Reading a two-helix binder against a flagellar basal body protein

The target is a flagellar basal body protein from Rhodobacterales, possibly only one domain of it. Proteins of this kind help build the base of the bacterial flagellum.

Target sequence: MDSPAQTWFQVASRRMEWLSSRQTVIAENIANANTPGYVGRDVQSFEDFLKAEMVAGGGAEVQEAPASWGASKDGNTVVLEEQGILAAQSAGEFRLASKLYAKGHQLIALAAGRR

The binding site is mostly helical. One stretch runs from the target's Pro4 to Arg15 and includes Trp8. Another runs from Ala88 to Ala112, where Leu96, Leu100, Leu107, Ile108 and Leu110 offer greasy surface, and Lys99 and Lys103 add positive charge.

The binder is a minibinder of 86 residues. Its first helix lies along the target's longer stretch, and its second helix reaches both stretches.

Starting binder sequence: SVEDVAIVEALVDPGLDRLEKAIKSLRKKKPLSKGQQQAVQNGLIGLANLAQDLIEALQNGLDPDDAEDIMEKFIDQVIKKIKDAD

Predicted complex (target, then binder):
Amino acid sequence: MDSPAQTWFQVASRRMEWLSSRQTVIAENIANANTPGYVGRDVQSFEDFLKAEMVAGGGAEVQEAPASWGASKDGNTVVLEEQGILAAQSAGEFRLASKLYAKGHQLIALAAGRR
Amino acid sequence: SVEDVAIVEALVDPGLDRLEKAIKSLRKKKPLSKGQQQAVQNGLIGLANLAQDLIEALQNGLDPDDAEDIMEKFIDQVIKKIKDAD
């Protein structure tokens, strides 16, 4: 059975990777909110991302989400207000995860006598 | 919501400070045992899980004052486990 420290670091690192991928997709949707025919995208669930084996350079899988988004008359499915809300929430979650990862690393090292 | 994440972040900060102070105080006397190091790691895992649970609970109507009480009691328990570990 893996040690809790290894599991904590792995999950925290995967969480930050997932949130970073999500932020990139949200930024792309916002940049294309006025692009005719653009279909909004999202990332796979964090649960599915976490179950995937870690591979070098692996970000969260990106997919189209046309049914989850409203569509304008020009075929664009991006709802800018919803993207703004998702962006702010994801940024806050990323800051919290980043803080926990960084501080947790410091405390584990401190407890082990390395700091 | 954005506000709920900010509330939890504001609760996590003092909790981390309390853990740091406890570890420093114990380490000043002697190196932490393997059991104490494990208790620190377990406490951090629990803290991360609690932070996520509190975000969800706040989104579902939990009073922020209750979230604060839950966090403070959790940190108290973690510190006790670290001090009591062999």
């Amino acid at each position: 059975m893996d040690s809790p420290a290894q599991t904590w670091f792995q999950v925290a690192s995967r969480r930050m990777e997932w949130l970073s991928s999500r932020q990139t997709v949200i930024a792309e949707n916002i940049a294309n909110a006025n692009t005719p025919g653009y279909v909004g995208r999202d990332v796979q669930s964090f649960e599915d991302f976490l179950k995937a084996e870690m591979v070098a350079g692996g970000g969260a899988e990106v997919q189209e989400a046309p049914a989850s988004w409203g569509a304008s008359k020009d075929g664009n499915t991006v709802v800018l207000e919803e993207q703004g809300i998702l962006a702010a929430q994801s940024a806050g979650e990323f800051r919290l995860a980043s803080k926990l990862y960084a501080k947790g690393h410091q405390l584990i090292a401190l407890a082990a006598g390395r700091r | 919501s954005v506000e709920d994440v900010a509330i939890v972040e504001a609760l996590v900060d003092p909790g981390l400070d309390r853990l740091e102070k406890a570890i420093k105080s114990l380490r000043k006397k002697k190196p932490l045992s393997k059991g104490q190091q494990q208790a620190v790691q377990n406490g951090l895992i629990g803290l991360a899980n609690l932070a996520q649970d509190l975000i969800e609970a706040l989104q579902n109507g939990l009073d922020p004052d209750d979230a604060e009480d839950i966090m403070e009691k959790f940190i108290d328990q973690v510190i006790k486990k670290i001090k009591d570990a062999d």

Each variant is made from the best design so far, the baseline. Structures and outcomes alike are computed, not measured: an effect is read by comparing how a structure prediction model judges the two interfaces.

1. Does methionine in place of Val12 make the binder stick better to the target? No, predicted binding stays roughly where it was, and the baseline is unchanged. Val12 sits in the binder's first helix, against the target's Leu96 and Leu100. Methionine keeps both contacts and adds one with the target's Lys99. Both side chains are nonpolar, which probably explains why the exchange matters so little.

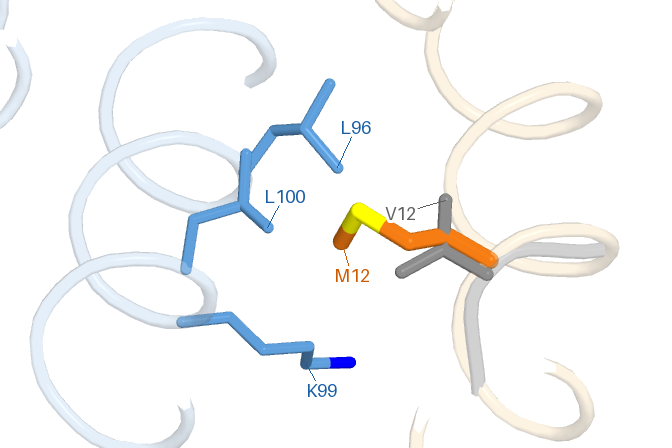
Methionine in place of the binder's Val12 (new side chain orange, old one gray), with the target's Leu96, Lys99 and Leu100 in blue. Here and below, any dashes link polar atoms that lie close in one sampled model; only those that persist from model to model count as bonds in the text.

2. Gain, loss or no change from serine in place of Glu9? No change, by prediction, so the baseline stays. In the binder's first helix, Glu9 packs against the target's Leu96 and forms a salt bridge with its Lys99. Serine gives up both, but hydrogen-bonds to Lys99 through its side chain and its backbone. These new bonds may make up for the lost charge pairing.

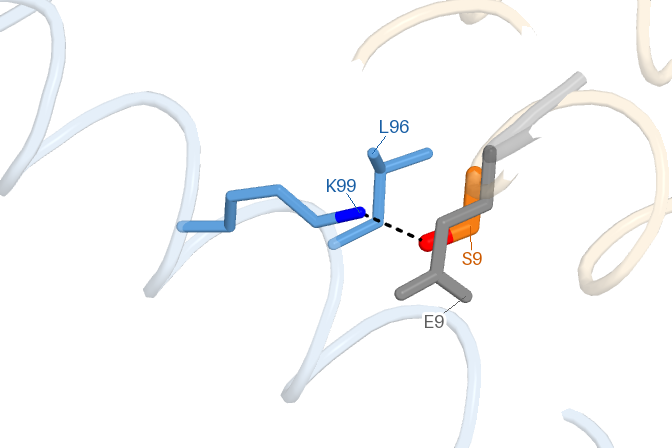
Serine in place of the binder's Glu9, near the target's Leu96 and Lys99.

3. How does proline in place of Gln41 rate as a modification? Beneficial, most likely: the model predicts better binding, and this variant becomes the new baseline. Gln41, in the binder's second helix, touches the target's Ala5 and Ile108. Proline holds both and adds the target's Pro4. Nearby, the binder's Val40 gains Leu107 and Ile108, and its Asn42 gains Pro4, while its Leu44 lets go of Leu107. A compact, nonpolar side chain probably suits this greasy patch better than a polar one.

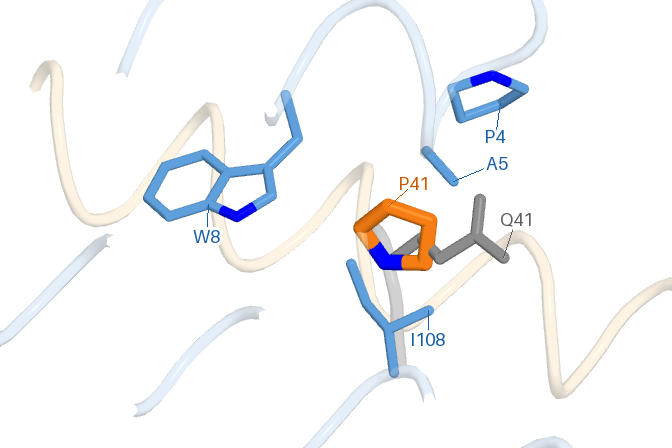
Proline in place of the binder's Gln41, with the target's Pro4, Ala5, Trp8 and Ile108.

4. Good or bad for binding: glutamate in place of Gln52? Neither good nor bad, according to the prediction, and the proline baseline carries on. Gln52 lies further along the binder's second helix, only just within reach of the target's Arg15. Glutamate packs against that arginine and forms a salt bridge with it, as opposite charges can. On paper that is an improvement, yet the predicted outcome doesn't follow, and the contacts don't say why.

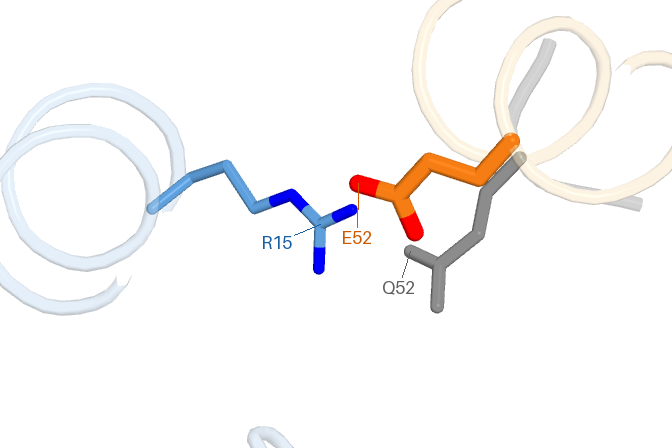
Glutamate in place of the binder's Gln52, beside the target's Arg15.

5. Imagine a version that differs from the baseline only by phenylalanine in place of Pro41. How does its affinity compare? Lower than the reference, the model predicts, so proline stays. Phenylalanine still touches the target's Pro4, Ala5 and Ile108, so the direct contacts look intact. The changes are around it: the binder's Leu16 loses Leu100, and its Leu19 and Val40 lose Leu107, while its Leu44 gains Leu107. The larger ring may be disturbing its neighbors.

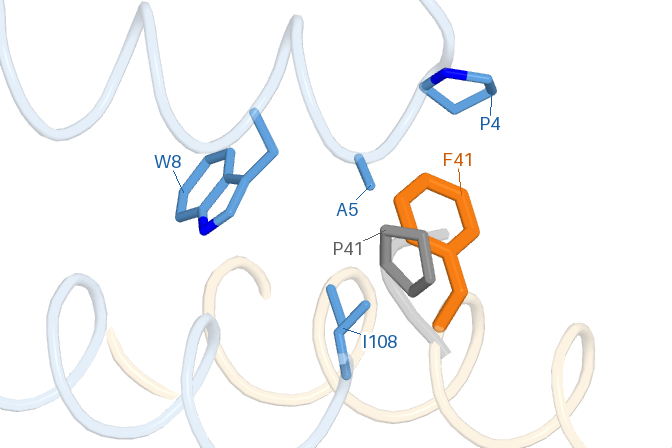
Phenylalanine in place of the binder's Pro41, with the target's Pro4, Ala5, Trp8 and Ile108.

6. Does leucine in place of Pro41 leave the binder holding the target better or worse than the baseline? Worse, by prediction, and proline is kept again. Leucine still meets the target's Pro4 and newly reaches Trp8, but it gives up Ala5 and Ile108. The binder's Val40 also loses Leu107 and Ile108, and its Leu19 loses Leu107, against one gain, Leu44 on Leu107. Leucine is as greasy as proline, so its bulkier shape is the likelier problem.

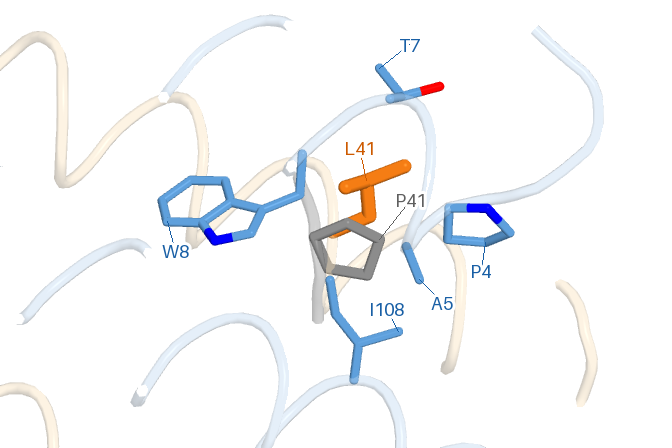
Leucine in place of the binder's Pro41, with the target's Pro4, Ala5, Thr7, Trp8 and Ile108.

7. Next comes glutamate in place of Arg27: does it strengthen the binder's hold? No, predicted binding is about the same, and the baseline stands. Arg27, toward the end of the binder's first helix, packs on the target's Leu110 and Gly113, and its side chain hydrogen-bonds to the backbone of Leu110. Glutamate reverses the charge and leaves only a faint brush with those two residues. Since so much contact disappears at so little cost, Arg27 probably contributes little here.

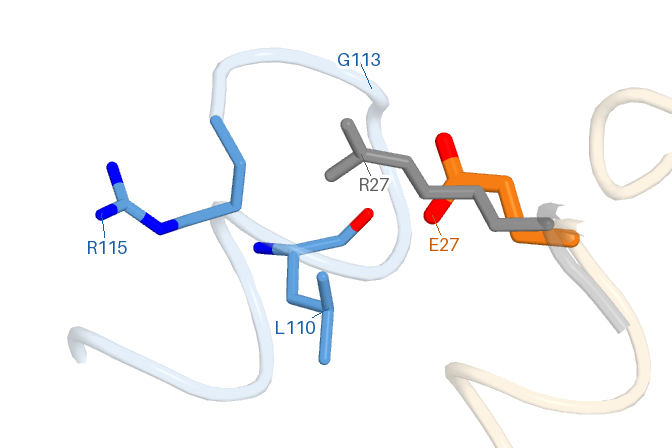
Glutamate in place of the binder's Arg27, with the target's Leu110, Gly113 and Arg115.

8. Gain, loss or no change from threonine in place of Leu44? Loss, the model predicts, so the baseline keeps its leucine. Leu44 sits in the binder's second helix and packs on the target's Trp8, Gly104 and Ile108. Threonine holds on to Trp8 and Gly104 but no longer meets Ile108. A new hydrogen bond from the backbone of the binder's Ser1 to the target's Gln89 doesn't rescue it. Threonine is smaller and more polar, so it probably fills this greasy spot less well.

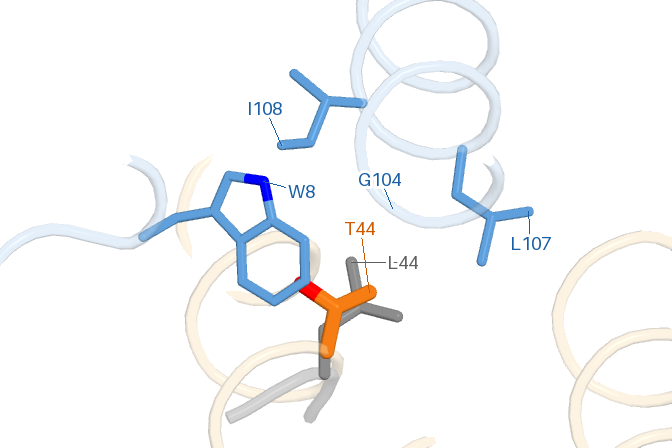
Threonine in place of the binder's Leu44, with the target's Trp8, Gly104, Leu107 and Ile108.

9. How would you rate valine in place of Glu20? Neutral, most likely: the prediction shows no clear shift, and the baseline is unchanged. Glu20, in the binder's first helix, rests on the target's Leu107. Valine rests there too, and the binder's Leu44 picks up Leu107 as well. Swapping a charged side chain for a greasy one might be expected to help beside a leucine, but the extra contact brings no predicted benefit.

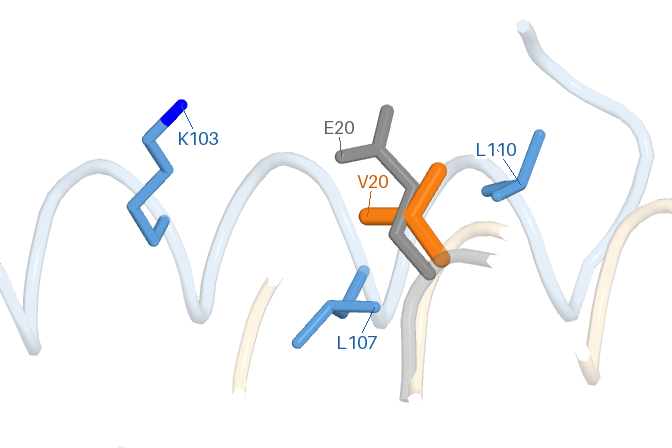
Valine in place of the binder's Glu20, with the target's Lys103, Leu107 and Leu110.

10. Good or bad for binding: glutamate in place of Leu16? Neither, as far as the model can tell, and the baseline remains. Leu16 packs on the target's Leu100 and Lys103 from the binder's first helix. Glutamate loses Leu100 but stays against Lys103, whose opposite charge may compensate. Elsewhere, the binder's Asp13 loses its packing on Lys99, and the backbone of its Ser1 gains a hydrogen bond to Gln89.

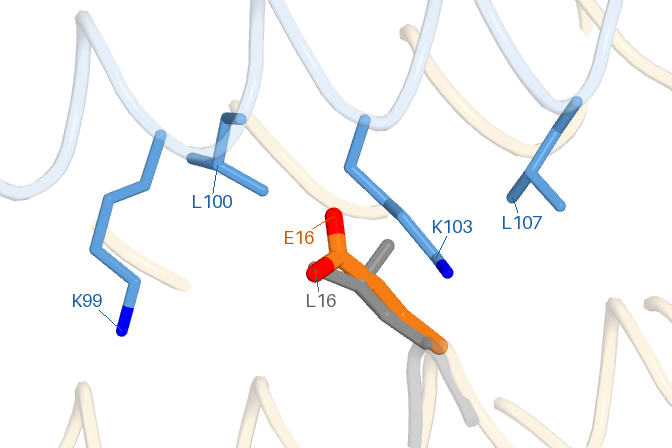
Glutamate in place of the binder's Leu16, with the target's Lys99, Leu100, Lys103 and Leu107.

11. Picture the baseline with a single edit, tyrosine in place of Ile23. Is its affinity higher or lower? Far lower, the model predicts, and the edit is dropped. Ile23 lies in the binder's first helix and packs on the target's Leu107, Leu110 and Ala111. Tyrosine keeps only Ala111, and the binder's neighboring Leu19 loses Leu107. The larger side chain, with its polar hydroxyl, probably doesn't fit where isoleucine nestles among greasy residues.

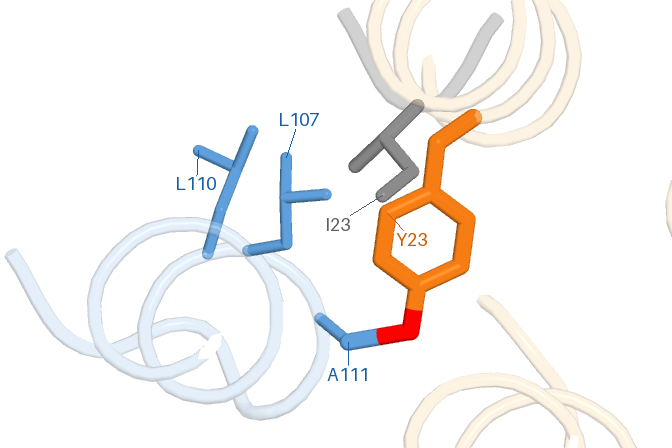
Tyrosine in place of the binder's Ile23, with the target's Leu107, Leu110 and Ala111.

12. Does threonine in place of Leu19 leave the binder better or worse off than the baseline? Neither; predicted binding looks about equal, and leucine stays. Leu19 packs on the target's Leu107 from the binder's first helix, and threonine does the same. It is smaller and partly polar, but it keeps the one contact that this position makes, which may be why the edit is tolerated.

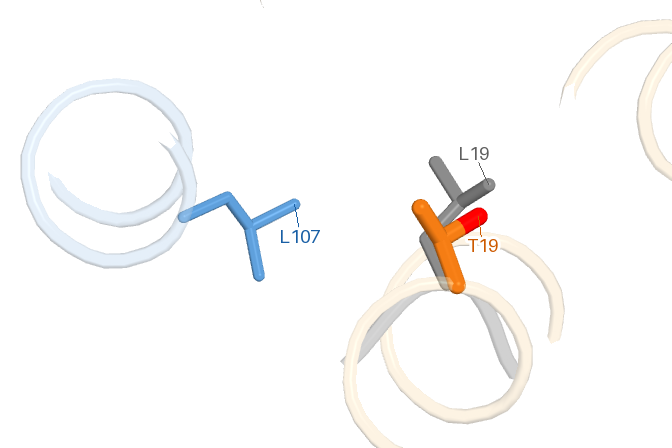
Threonine in place of the binder's Leu19, against the target's Leu107.

13. Is the binder expected to stick better with isoleucine in place of Val12? No, the prediction puts it level with the baseline, which is retained. In this baseline Val12 touches only the target's Leu96. Isoleucine, slightly larger and just as nonpolar, touches Leu96 and also Leu100. As with methionine at this position, a little more greasy contact makes no clear difference.

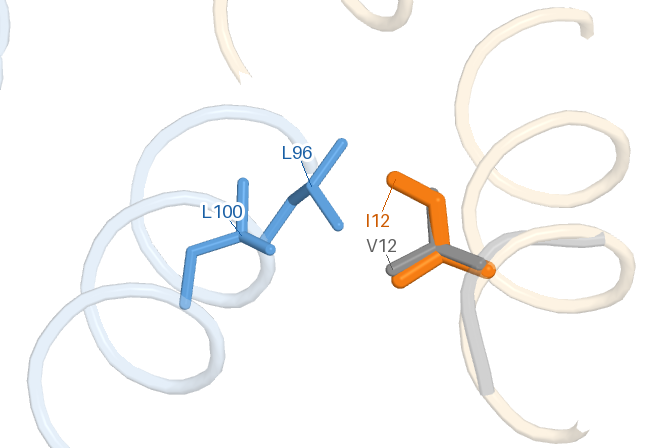
Isoleucine in place of the binder's Val12, with the target's Leu96 and Leu100.

14. Gain, loss or no change from glutamine in place of Leu19? A large loss, by prediction, so leucine stays once more. Leu19 rests on the target's Leu107. With glutamine, the model can't place the binder on the target with any confidence, so there are no new contacts to interpret. Threonine is tolerated at this position, so polarity alone can't be the explanation; glutamine's longer, polar side chain may be harder to accommodate.

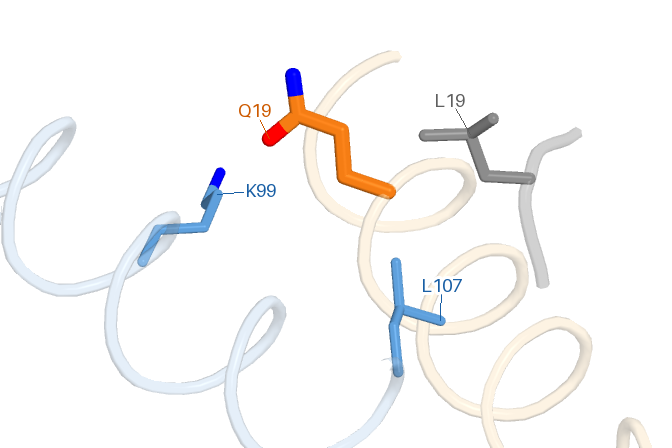
Glutamine in place of the binder's Leu19, laid onto the earlier design's pose, with the target's Lys99 and Leu107.

15. What rating does phenylalanine in place of Leu16 deserve? Neutral, most likely, as predicted binding barely moves and the baseline holds. Phenylalanine keeps leucine's contacts with the target's Leu100 and Lys103 and extends to Leu107. The backbone of the binder's Ser1 also gains a hydrogen bond to Gln89. Glutamate is tolerated here as well, so this position appears undemanding, and added greasy surface earns nothing visible.

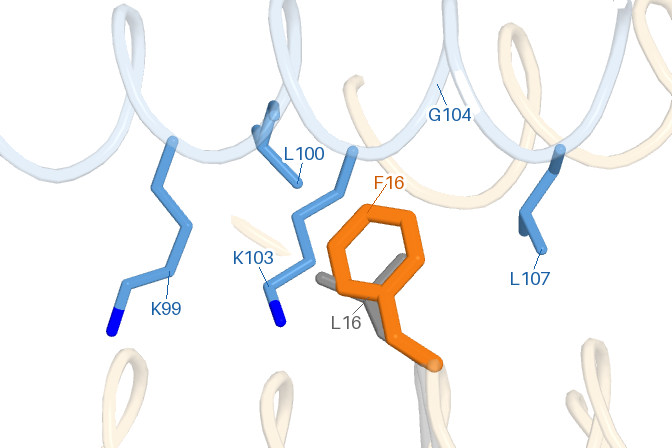
Phenylalanine in place of the binder's Leu16, with the target's Lys99, Leu100, Lys103, Gly104 and Leu107.

16. Good or bad for binding: glutamine in place of Ser1? Neither good nor bad, the model suggests, and the baseline is unchanged. Ser1 is in the loop at the very start of the binder, at the edge of the interface, where it makes only slight contact with the target's Gln89. Glutamine is longer, yet its contact is just as slight. With so little touching before or after, a flat result is unsurprising.

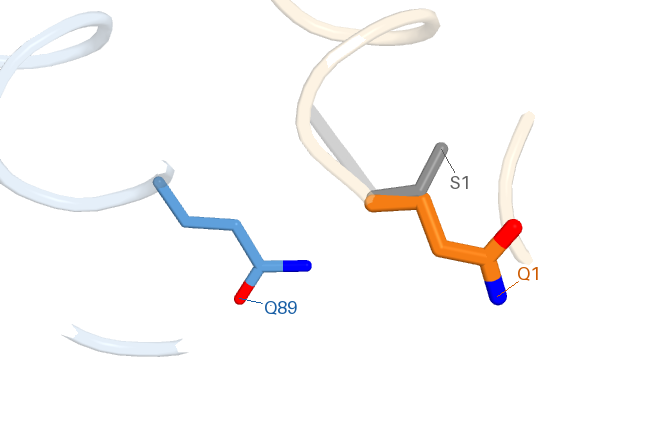
Glutamine in place of the binder's Ser1, near the target's Gln89.

17. Suppose the only difference from the baseline is glutamine in place of Ala48. How does affinity compare? Higher than the reference, according to the prediction, and this variant becomes the new baseline, now with both Pro41 and Gln48. Ala48 sits in the binder's second helix, where its short side chain meets only the target's Trp8. Glutamine keeps Trp8 and also packs on Arg15 and Leu100. The likely reason is reach: a longer side chain covers surface that alanine leaves bare.

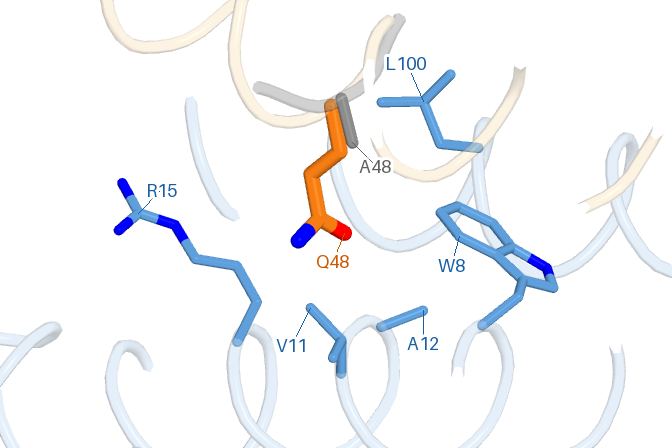
Glutamine in place of the binder's Ala48, with the target's Trp8, Val11, Ala12, Arg15 and Leu100.

18. Does tyrosine in place of Leu44 make the binder hold the target better or worse than the new baseline? Much worse, by prediction, so leucine remains. Tyrosine appears well connected: it packs on the target's Trp8, Leu100, Gly104 and Leu107, and its side chain hydrogen-bonds to the backbone of Leu100 and Gly104. But it loses Ile108, the binder's Leu47 loses Leu100, and its Gln48 trades packing on Arg15 for a hydrogen bond to Trp8. Tyrosine's bulk probably upsets the surrounding fit.

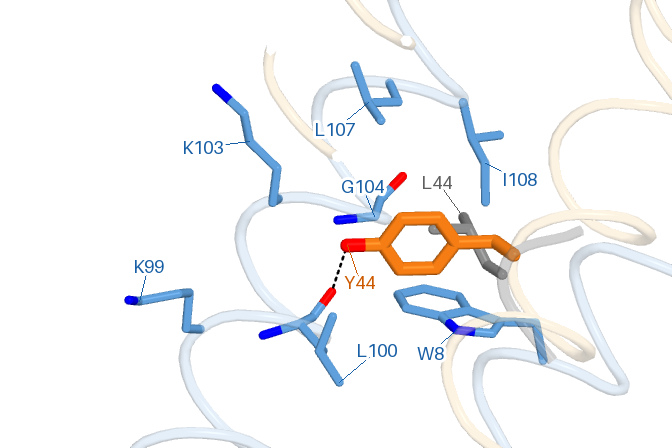
Tyrosine in place of the binder's Leu44, with the target's Trp8, Lys99, Leu100, Lys103, Gly104, Leu107 and Ile108.

19. Does arginine in place of Lys24 improve the binder's grip? No, predicted binding stays about the same, and the baseline is kept. Lys24, in the binder's first helix, packs on the target's Leu110, and so does arginine. The positive charge is preserved, which fits the flat result, though arginine also comes close to the target's Arg115, a like charge that offers no attraction.

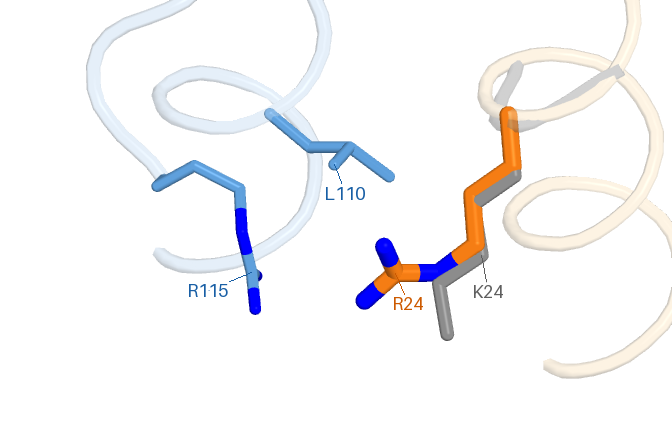
Arginine in place of the binder's Lys24, with the target's Leu110 and Arg115.

The best design overall is therefore the one with proline in place of Gln41 and glutamine in place of Ala48. The model predicts far better binding for it than for the starting design, each edit having brought a predicted gain when it was added.

Final binder sequence: SVEDVAIVEALVDPGLDRLEKAIKSLRKKKPLSKGQQQAVPNGLIGLQNLAQDLIEALQNGLDPDDAEDIMEKFIDQVIKKIKDAD

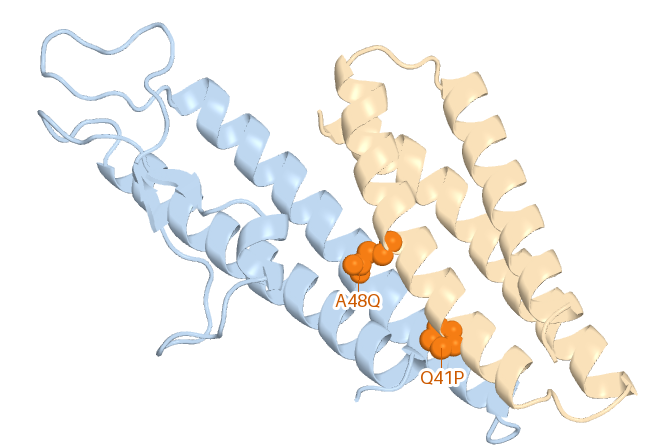
The whole final complex, target pale blue and binder pale orange, with the side chains that differ from the start, Pro41 and Gln48, as orange spheres.

What does this target want from a binder? The predictions favor a close, greasy fit around the target's Trp8, Leu107, Ile108, Leu110 and Ala111. The binder's Ile23 and Leu44 matter most clearly: keep them nonpolar and of moderate size. Tyrosine is predicted to do great harm at either position, and threonine weakens position 44.

Position 41 favors compact, nonpolar proline over glutamine, phenylalanine and leucine, so greasiness alone isn't enough. Position 48 rewards the reach of glutamine over alanine, across Trp8, Arg15 and Leu100. Position 19 accepts leucine or threonine, but glutamine there is best avoided.

Other positions are forgiving in the edits tried. Position 12 takes valine, methionine or isoleucine, and position 16 takes leucine, glutamate or phenylalanine. Single edits at 1, 9, 20, 24, 27 and 52 also change little, even where a salt bridge appears or a hydrogen bond vanishes.

The broader lesson is that more contacts don't guarantee better predicted binding. What the predictions favor is a side chain that fits its spot without disturbing its neighbors. Whether any of these designs really binds remains unknown until it is tested.